The target was a protein from Bacilli annotated as ornithine monooxygenase, and the sequence used may be only one domain of it.

Target sequence: MIFELTIQVRVKDINEGIRWYQTFLNKSPDFIPHEGIAEWEIIPGCWLQVAEGDPGEGSGPLRLGVPDIAFERERLVRDLHIENFKIYSREEVPVKWGTFADPWGNLLGFFEYLDKTEEKERIKTLSGNQPPSYSNERTLKEKEPNF

The starting design was a three-helix minibinder of 77 residues: MSLLEQLIQTAEIVLEQLKARAKSKKVSKKQAAQAAKEAKYLQQMINLGKRFIKEKASDRKIRLMNRAFPLFFMSLN

Predicted starting complex, target first:
């Protein structure tokens, strides 16, 4: 189950980027952890990072929080034939993570919190405060874009 | 020790590693400049986290900081 996501977009100037995205999202940043990034929780558990960097490098990676990154890797290698990407773990860092590309070169990633008690509490907070998400598939199918 | 305090301790170790890399002649000039930039950003996050502890910041602010550190560490890879 995917319970969190983060996507980064890159802008040449962080102050101009913040102003632009503030207007675009009609919302001030939720958090600025350092001078080179601003973050919005657009909807619960869904985050945008606007980061100072080279916009020509594109967007991403899209990082998805999952309970078991190895399980998801096995599934995607089997079903989508993606690369068998490396799962990283650093002694000082409380997450495992991995990055891979889709067939068109867009960067995707998973991360897994090591502290399962905190992860379960996070999942409860996101799920317990929202309507059941069983309608997500129905909503997408019922509300196809009119182009 | 709280999770934020643990993350700050980890960040202090990583910060010294980044500072050493920024001054190293064993890496490219570009790699050293990137490490210096990352060290600057990580120092700012450490300072903010320490301020949140000192001010007994809200649970939301603590959770935001607890999320920001792992994301930063993942970006160093």
């Amino acid at each position: 189950m995917i319970f969190e996501l983060t996507i980064q977009v890159r802008v040449k100037d962080i102050n101009e980027g913040i102003r632009w995205y503030q207007t675009f999202l009609n919302k001030s940043p939720d958090f600025i952890p350092h001078e080179g990034i601003a973050e919005w929780e657009i909807i619960p558990g869904c985050w945008l990072q606007v980061a100072e960097g080279d916009p020509g490098e594109g967007s991403g990676p899209l990082r998805l929080g999952v309970p078991d990154i190895a399980f998801e890797r096995e599934r995607l290698v089997r079903d989508l034939h993606i690369e068998n990407f490396k799962i990283y773990s650093r002694e000082e860092v409380p997450v495992k993570w991995g990055t891979f590309a889709d067939p068109w070169g867009n960067l995707l990633g998973f991360f897994e919190y090591l502290d399962k008690t905190e992860e379960k509490e996070r999942i409860k907070t996101l799920s317990g405060n929202q309507p059941p998400s069983y309608s997500n598939e129905r909503t997408l199918k019922e509300k196809e874009p009119n182009f | 020790m709280s999770l934020l305090e643990q993350l700050i301790q980890t960040a202090e170790i990583v910060l010294e590693q980044l500072k050493a890399r920024a001054k190293s002649k064993k890496v490219s000039k570009k790699q050293a400049a990137q490490a210096a930039k990352e060290a600057k950003y990580l120092q700012q996050m450490i300072n903010l986290g320490k301020r949140f502890i000192k001010e007994k910041a809200s649970d939301r602010k603590i959770r935001l900081m607890n999320r920001a550190f792992p994301l930063f560490f993942m970006s160093l890879n």

The site on the target spanned strands bearing Glu4, Thr6, Glu39, Trp47, Val95 and Trp97, a loop from Asp30 to Gly36, and another around Arg90 to Pro94. All structures and effects on binding described here were computed, and none was measured.

The Tyr41Thr and Leu64Trp variant was set against the starting design, and its predicted binding was far inferior. Tyr41, in the binder's second helix, had rested on target His34, Glu35 and Gly36, while Leu64, in the third, had lain against target Phe31 and Trp47. The variant had no reliable placement, so its contacts were unknown. Threonine may have been too short to cover the loop, or tryptophan too bulky beside the aromatic rings.

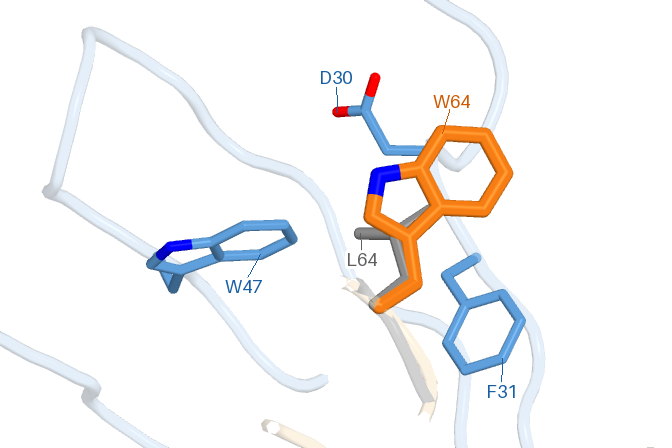
Leu64Trp is overlaid on the earlier design's pose near target Asp30, Phe31 and Trp47, with the old side chain gray, the new one orange and target residues blue. In every panel, a dashed line is a polar contact in that particular model; the discussion ignores those that don't recur across predictions.

When Arg67Leu and Leu71Met were introduced into the third helix, the modelled complex was much weaker. Arg67 had formed salt bridges with target Glu4 and Glu39, hydrogen-bonded to Thr6 and leaned on Trp47, whereas Leu71 had only grazed the target. No dependable pose emerged. Leucine cannot make those polar bonds, which made Arg67Leu the likelier cause, though the pair did not isolate it.

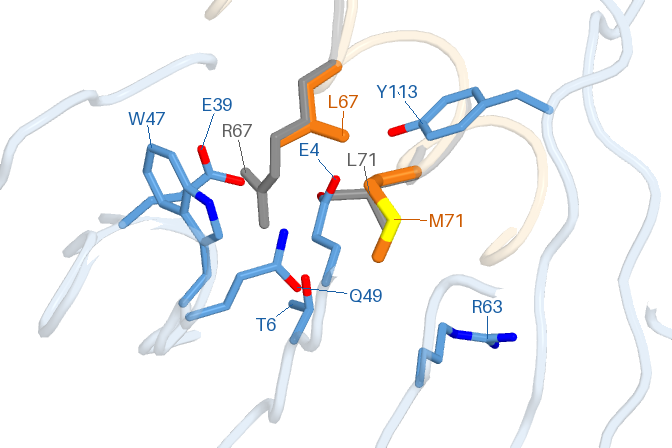
Arg67Leu and Leu71Met are overlaid on the earlier design's pose, with target residues including Glu4, Thr6, Glu39 and Trp47.

With Gln17Glu and Gln34Arg, the complex seemed far more tightly bound in the prediction, and this variant became the running best. In the first helix, Gln17 had hardly reached target Arg90, but the negatively charged glutamate formed a salt bridge with it. Position 34, in the second helix, made no lasting contact as either residue. Elsewhere, binder Leu3 gained target Pro94, and binder Met74 gained a backbone hydrogen bond to target Arg63 while leaving Val95. The new charge pair was a plausible explanation, but neither swap was tested alone.

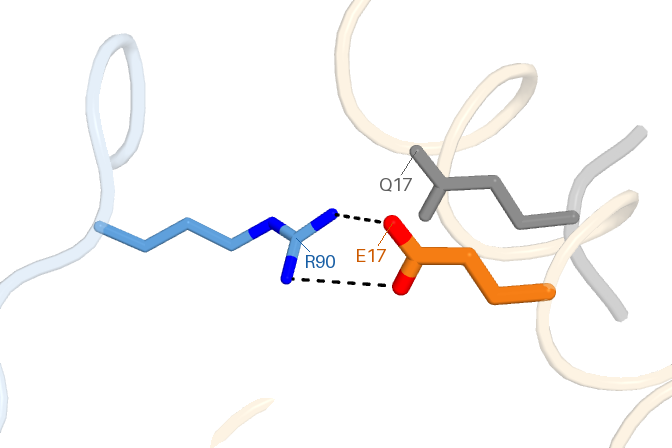
Gln17Glu is shown with target Arg90.

The Gln44Arg variant was predicted to bind the target far worse. Gln44, in the second helix, had nestled against target His34 and Glu35, hydrogen-bonding to both the backbone and side chain of Glu35. Arginine made a salt bridge with Glu35 but gave up the backbone bond and the His34 contact, and binder Arg67 ended up near the like-charged target Arg122. The close fit of a neutral amide was apparently worth more here than an added charge pair.

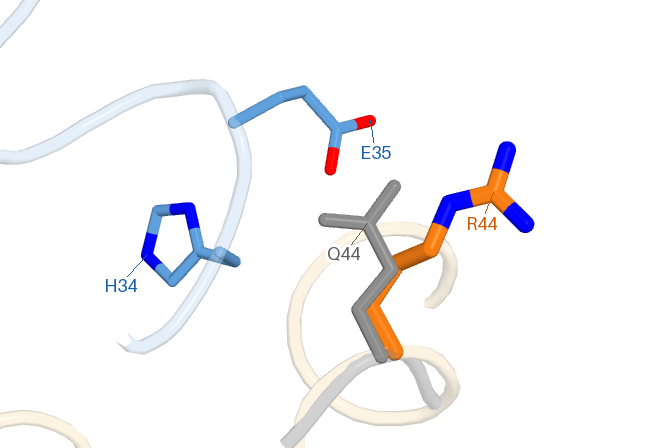
Gln44Arg is shown with target His34 and Glu35.

Set against the running best, the Glu17Asp and Leu71Ala variant was inferior in computed binding. The shorter aspartate kept the salt bridge to target Arg90. Leu71 had come to rest on target Thr6, whereas alanine only brushed Gln49. Binder Leu3 also left target Pro94, and Met74 traded its packing on target Arg63 for Val95. Lost nonpolar bulk at 71 could have been responsible, as could the shorter reach at 17.

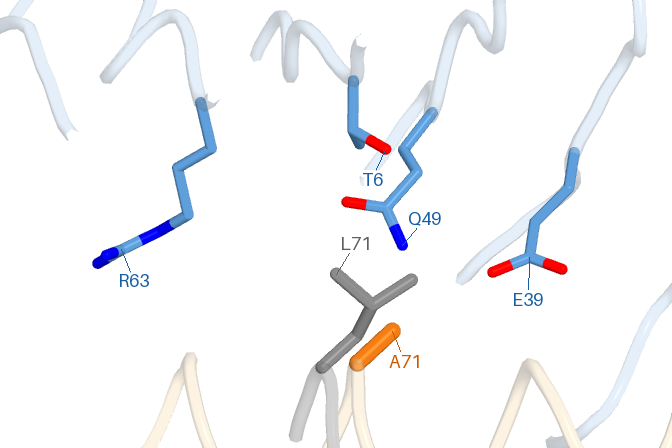
Leu71Ala is shown with target Thr6, Glu39, Gln49 and Arg63.

When Tyr41Arg and Leu71Asn were introduced, the predicted complex was much weaker and could not be placed with confidence. The swaps removed the ring lying over target His34 to Gly36 and the leucine touching target Thr6. A flexible, charged chain and a small amide may have been poor substitutes for those packing surfaces, but their effects could not be separated.

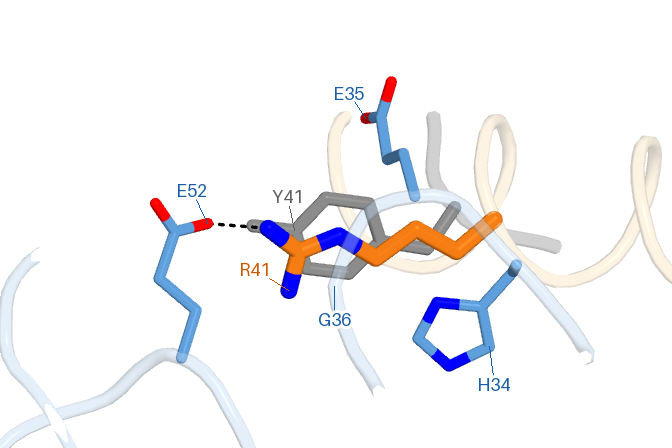
Tyr41Arg is shown with target His34, Glu35, Gly36 and Glu52.

With Arg63Tyr in the binder's third helix, the modelled complex seemed about as tightly bound as before. The arginine had no persistent partner, while tyrosine lay against target Arg122 and hydrogen-bonded to it. Binder Arg60 gained a salt bridge to target Glu41, but binder Arg67 lost its bridge to Glu4. The gains and the loss may have cancelled, and the swap was not kept.

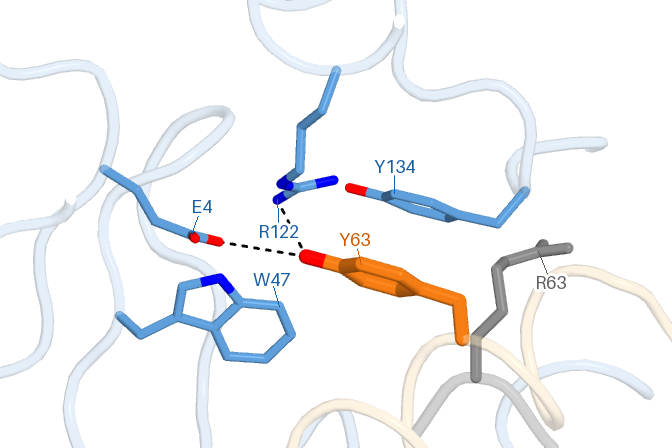
Binder Arg63Tyr is shown with target Glu4, Trp47, Arg122 and Tyr134.

For the Gln44Arg and Ser75Met variant, the prediction was far worse binding, with no trustworthy pose. Ser75, in the third helix, had only skimmed target Arg63, while Gln44 had held the hydrogen bonds to target Glu35. Since Gln44Arg had already been costly alone, it could account for the result, and the methionine evidently did not rescue it.

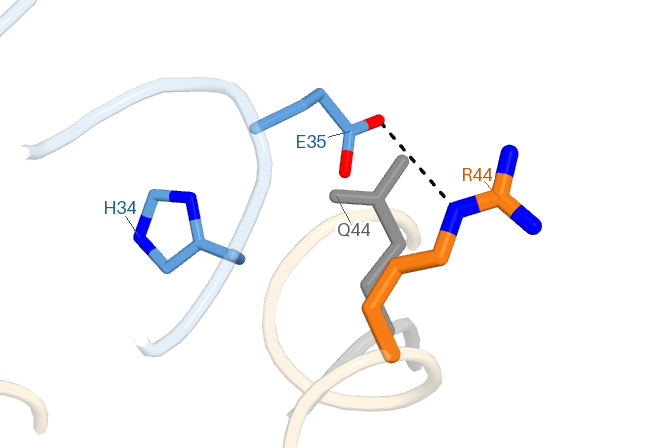
Gln44Arg, as made alongside Ser75Met, is shown with target His34 and Glu35.

The Pro70Ile variant was compared with the running best, and its predicted binding was superior, so it took over with Glu17 and Arg34 retained. Proline, in the third helix, had touched target Val95, and isoleucine covered both Val95 and Pro94. Binder Leu71 picked up target Gln49, and Met74 regained Val95. There were costs: binder Phe72 left target His34, and Arg67 lost its bonds to Thr6 and Glu39 and sat near target Arg122. The branched hydrocarbon probably suited this nonpolar patch, and restoring the backbone NH that proline lacks may also have steadied the helix.

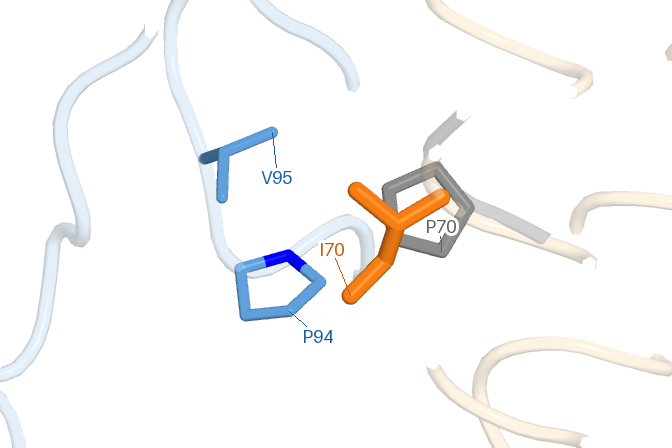
Pro70Ile is shown with target Pro94 and Val95.

When Arg67Ser was introduced, the computed complex was much weaker. Arginine had still bridged to target Glu4 and lain on Trp47, but serine held no stable contact, and binder Asn77 also came off target Trp97. Relieving the like-charge approach to target Arg122 did not compensate. Together with the earlier leucine variant, this suggested that the position needed both length and positive charge.

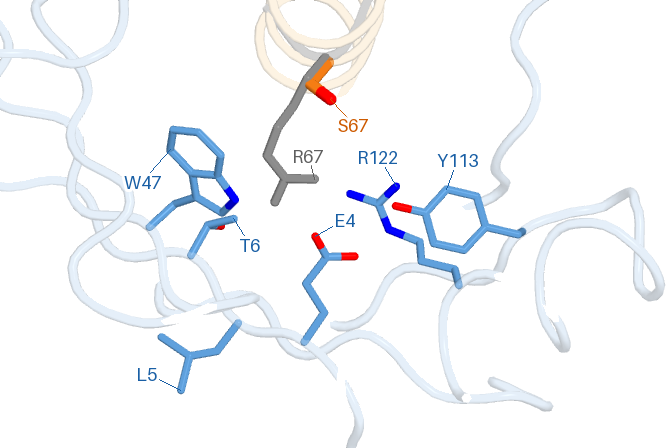
Arg67Ser is shown with target residues including Glu4, Thr6, Trp47 and Arg122.

With Tyr41Val and Met65Lys, the complex seemed far more loosely bound in the prediction, and its arrangement was uncertain. Valine could offer little of the ring's coverage of target His34 to Gly36, and lysine put a charge where Met65, in the third helix, had met the nonpolar target Phe31. Every replacement of Tyr41 had fared badly, but always alongside another swap, so its importance remained an inference.

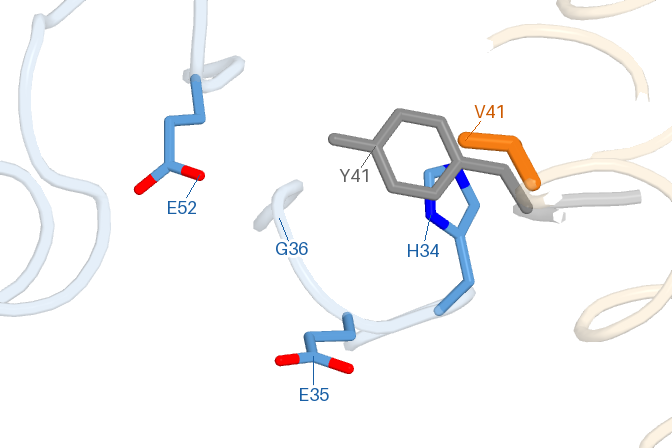
Tyr41Val is shown with target His34, Glu35, Gly36 and Glu52.

The Lys40His variant was expected to bind the target about as well as the running best, which stayed unchanged. At this second-helix position, a salt bridge to target Glu35 became a hydrogen bond, and binder Arg67 gained a hydrogen bond to target Tyr113. A polar partner for Glu35 appeared sufficient here, even without a full charge.

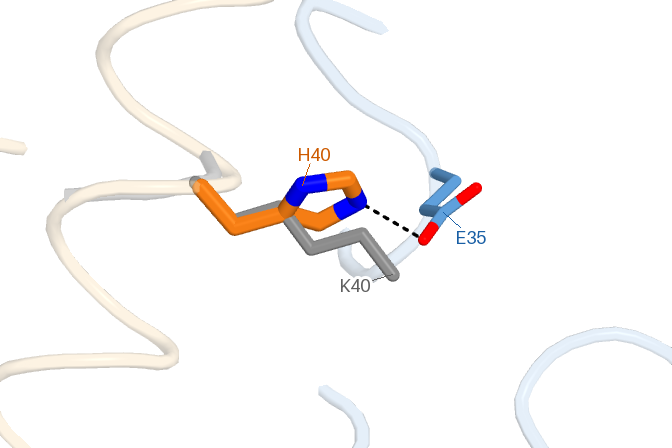
Lys40His is shown with target Glu35.

Set against the running best, the Lys30Arg variant was essentially indistinguishable in predicted binding and was not adopted. Both side chains reached from the second helix to form a salt bridge with target Glu57. The charge pair apparently worked equally well with either basic group.

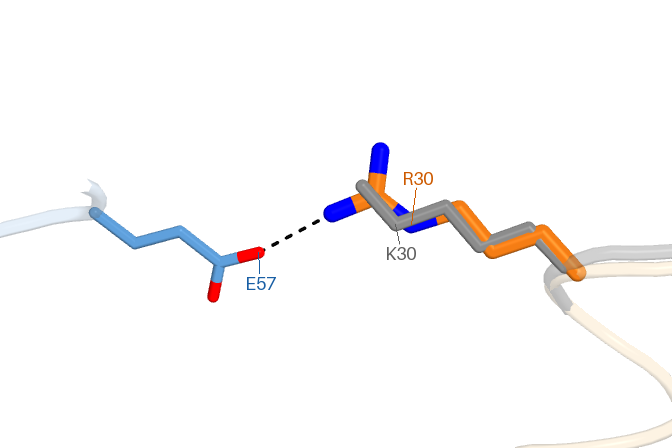
Lys30Arg is shown with target Glu57.

When Leu64Gln and Met74Tyr were introduced, the modelled complex was much weaker. Leu64 had touched target Asp30, Phe31 and Trp47, and glutamine kept only Phe31. Met74, late in the third helix, had fitted among target Arg63, Val95, Trp97 and Phe111. Tyrosine hydrogen-bonded to target Thr99 and the Gly98 backbone, but lost Val95, Phe111 and the backbone bond to Arg63. Binder Thr10 and Val14 also left target Arg90. The new polar bonds seemingly failed to repay the lost nonpolar packing, though either swap could have dominated.

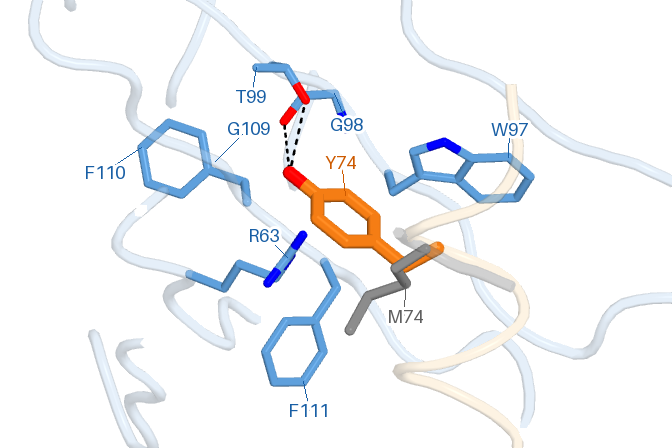
Met74Tyr is shown with target residues including Arg63, Trp97, Gly98, Thr99 and Phe111.

With Leu3Val and Leu64Ile, the predicted complex seemed more loosely bound. In the first helix, the shorter valine scarcely reached target Pro94, although binder Leu7 moved onto it. Isoleucine kept target Phe31 and Trp47 but lost Asp30, while binder Met74 and Asn77 slipped from target Val95 and Trp97, respectively. Both swaps stayed hydrophobic, so reach and shape may have mattered, as may the lower helix propensity of side chains branched next to the backbone.

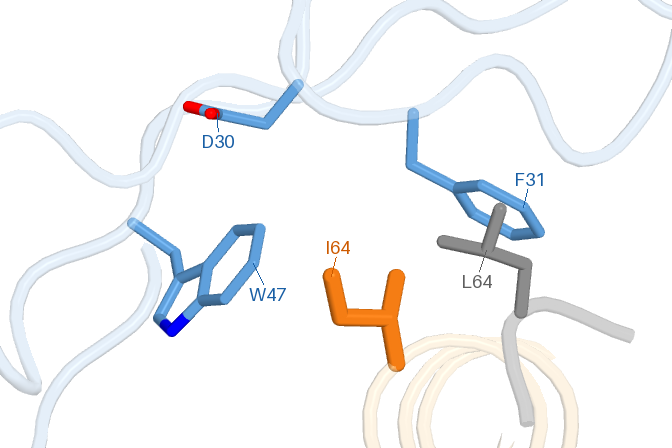
Leu64Ile is shown with target Asp30, Phe31 and Trp47.

The Leu7Lys variant came out with far worse predicted binding. Leucine had sat against target Val93, while lysine merely brushed Pro94. The rest of the first helix changed partners too: Leu3 left target Pro94, Thr10 and Val14 left Arg90, and Thr10 engaged Glu92 instead. A charge facing this nonpolar stretch probably displaced the helix from the loop.

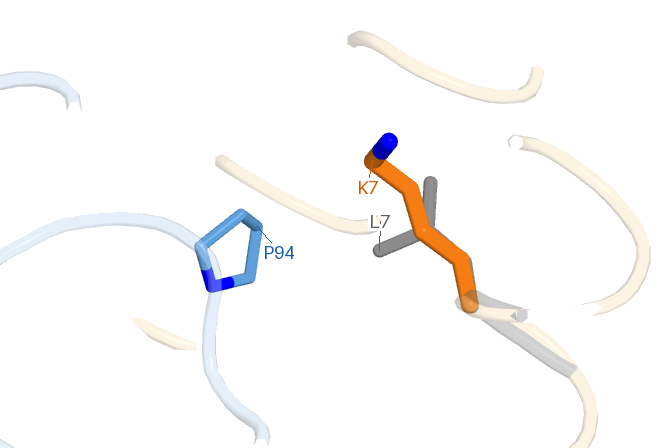
Leu7Lys is shown near target Pro94, with the old binder overlaid on the new pose.

The best design overall carried Gln17Glu, Gln34Arg and Pro70Ile. It had a confidently modelled interface and was predicted to bind far better than the start.

Final sequence: MSLLEQLIQTAEIVLEELKARAKSKKVSKKQAARAAKEAKYLQQMINLGKRFIKEKASDRKIRLMNRAFILFFMSLN

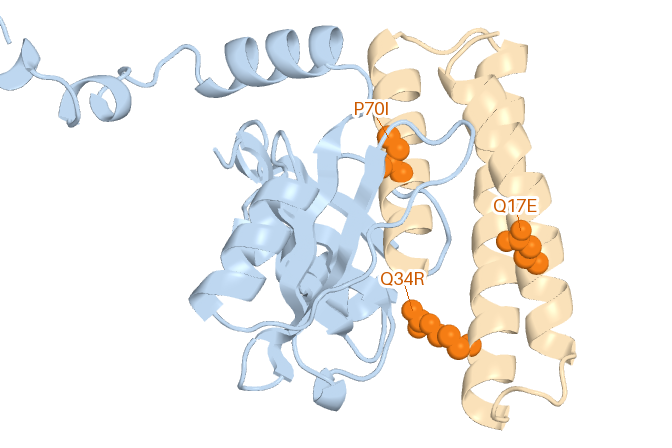
The whole final complex is shown with the target pale blue, the binder pale orange and the side chains that differ from the start as orange spheres.

The predictions favored a binder with well-fitted nonpolar side chains on the target's hydrophobic patches. Leu3, Leu7 and Ile70 covered target Val93 to Val95, the flexible Met74 sat among target Val95, Trp97 and Phe111, and Leu64 and Met65 met target Phe31. Tyr41 covered target His34 to Gly36, and Leu71 met target Thr6 and Gln49. Of these, only positions 7 and 70 were tested alone.

The favored polar residues were a neutral glutamine at binder position 44 for the backbone and side chain of target Glu35, a long, positive arginine at 67 for target Glu4 and Trp47, and probably a glutamate at 17 for target Arg90. Binder positions 30, 40 and 63 tolerated the alternatives tried. The predictions argued against a charge at 7, arginine at 44, a small neutral residue at 67 and, less directly, shrinking or adding polarity to the packing residues. An extra salt bridge or hydrogen bond was no guarantee of better predicted binding when close packing was lost to make it.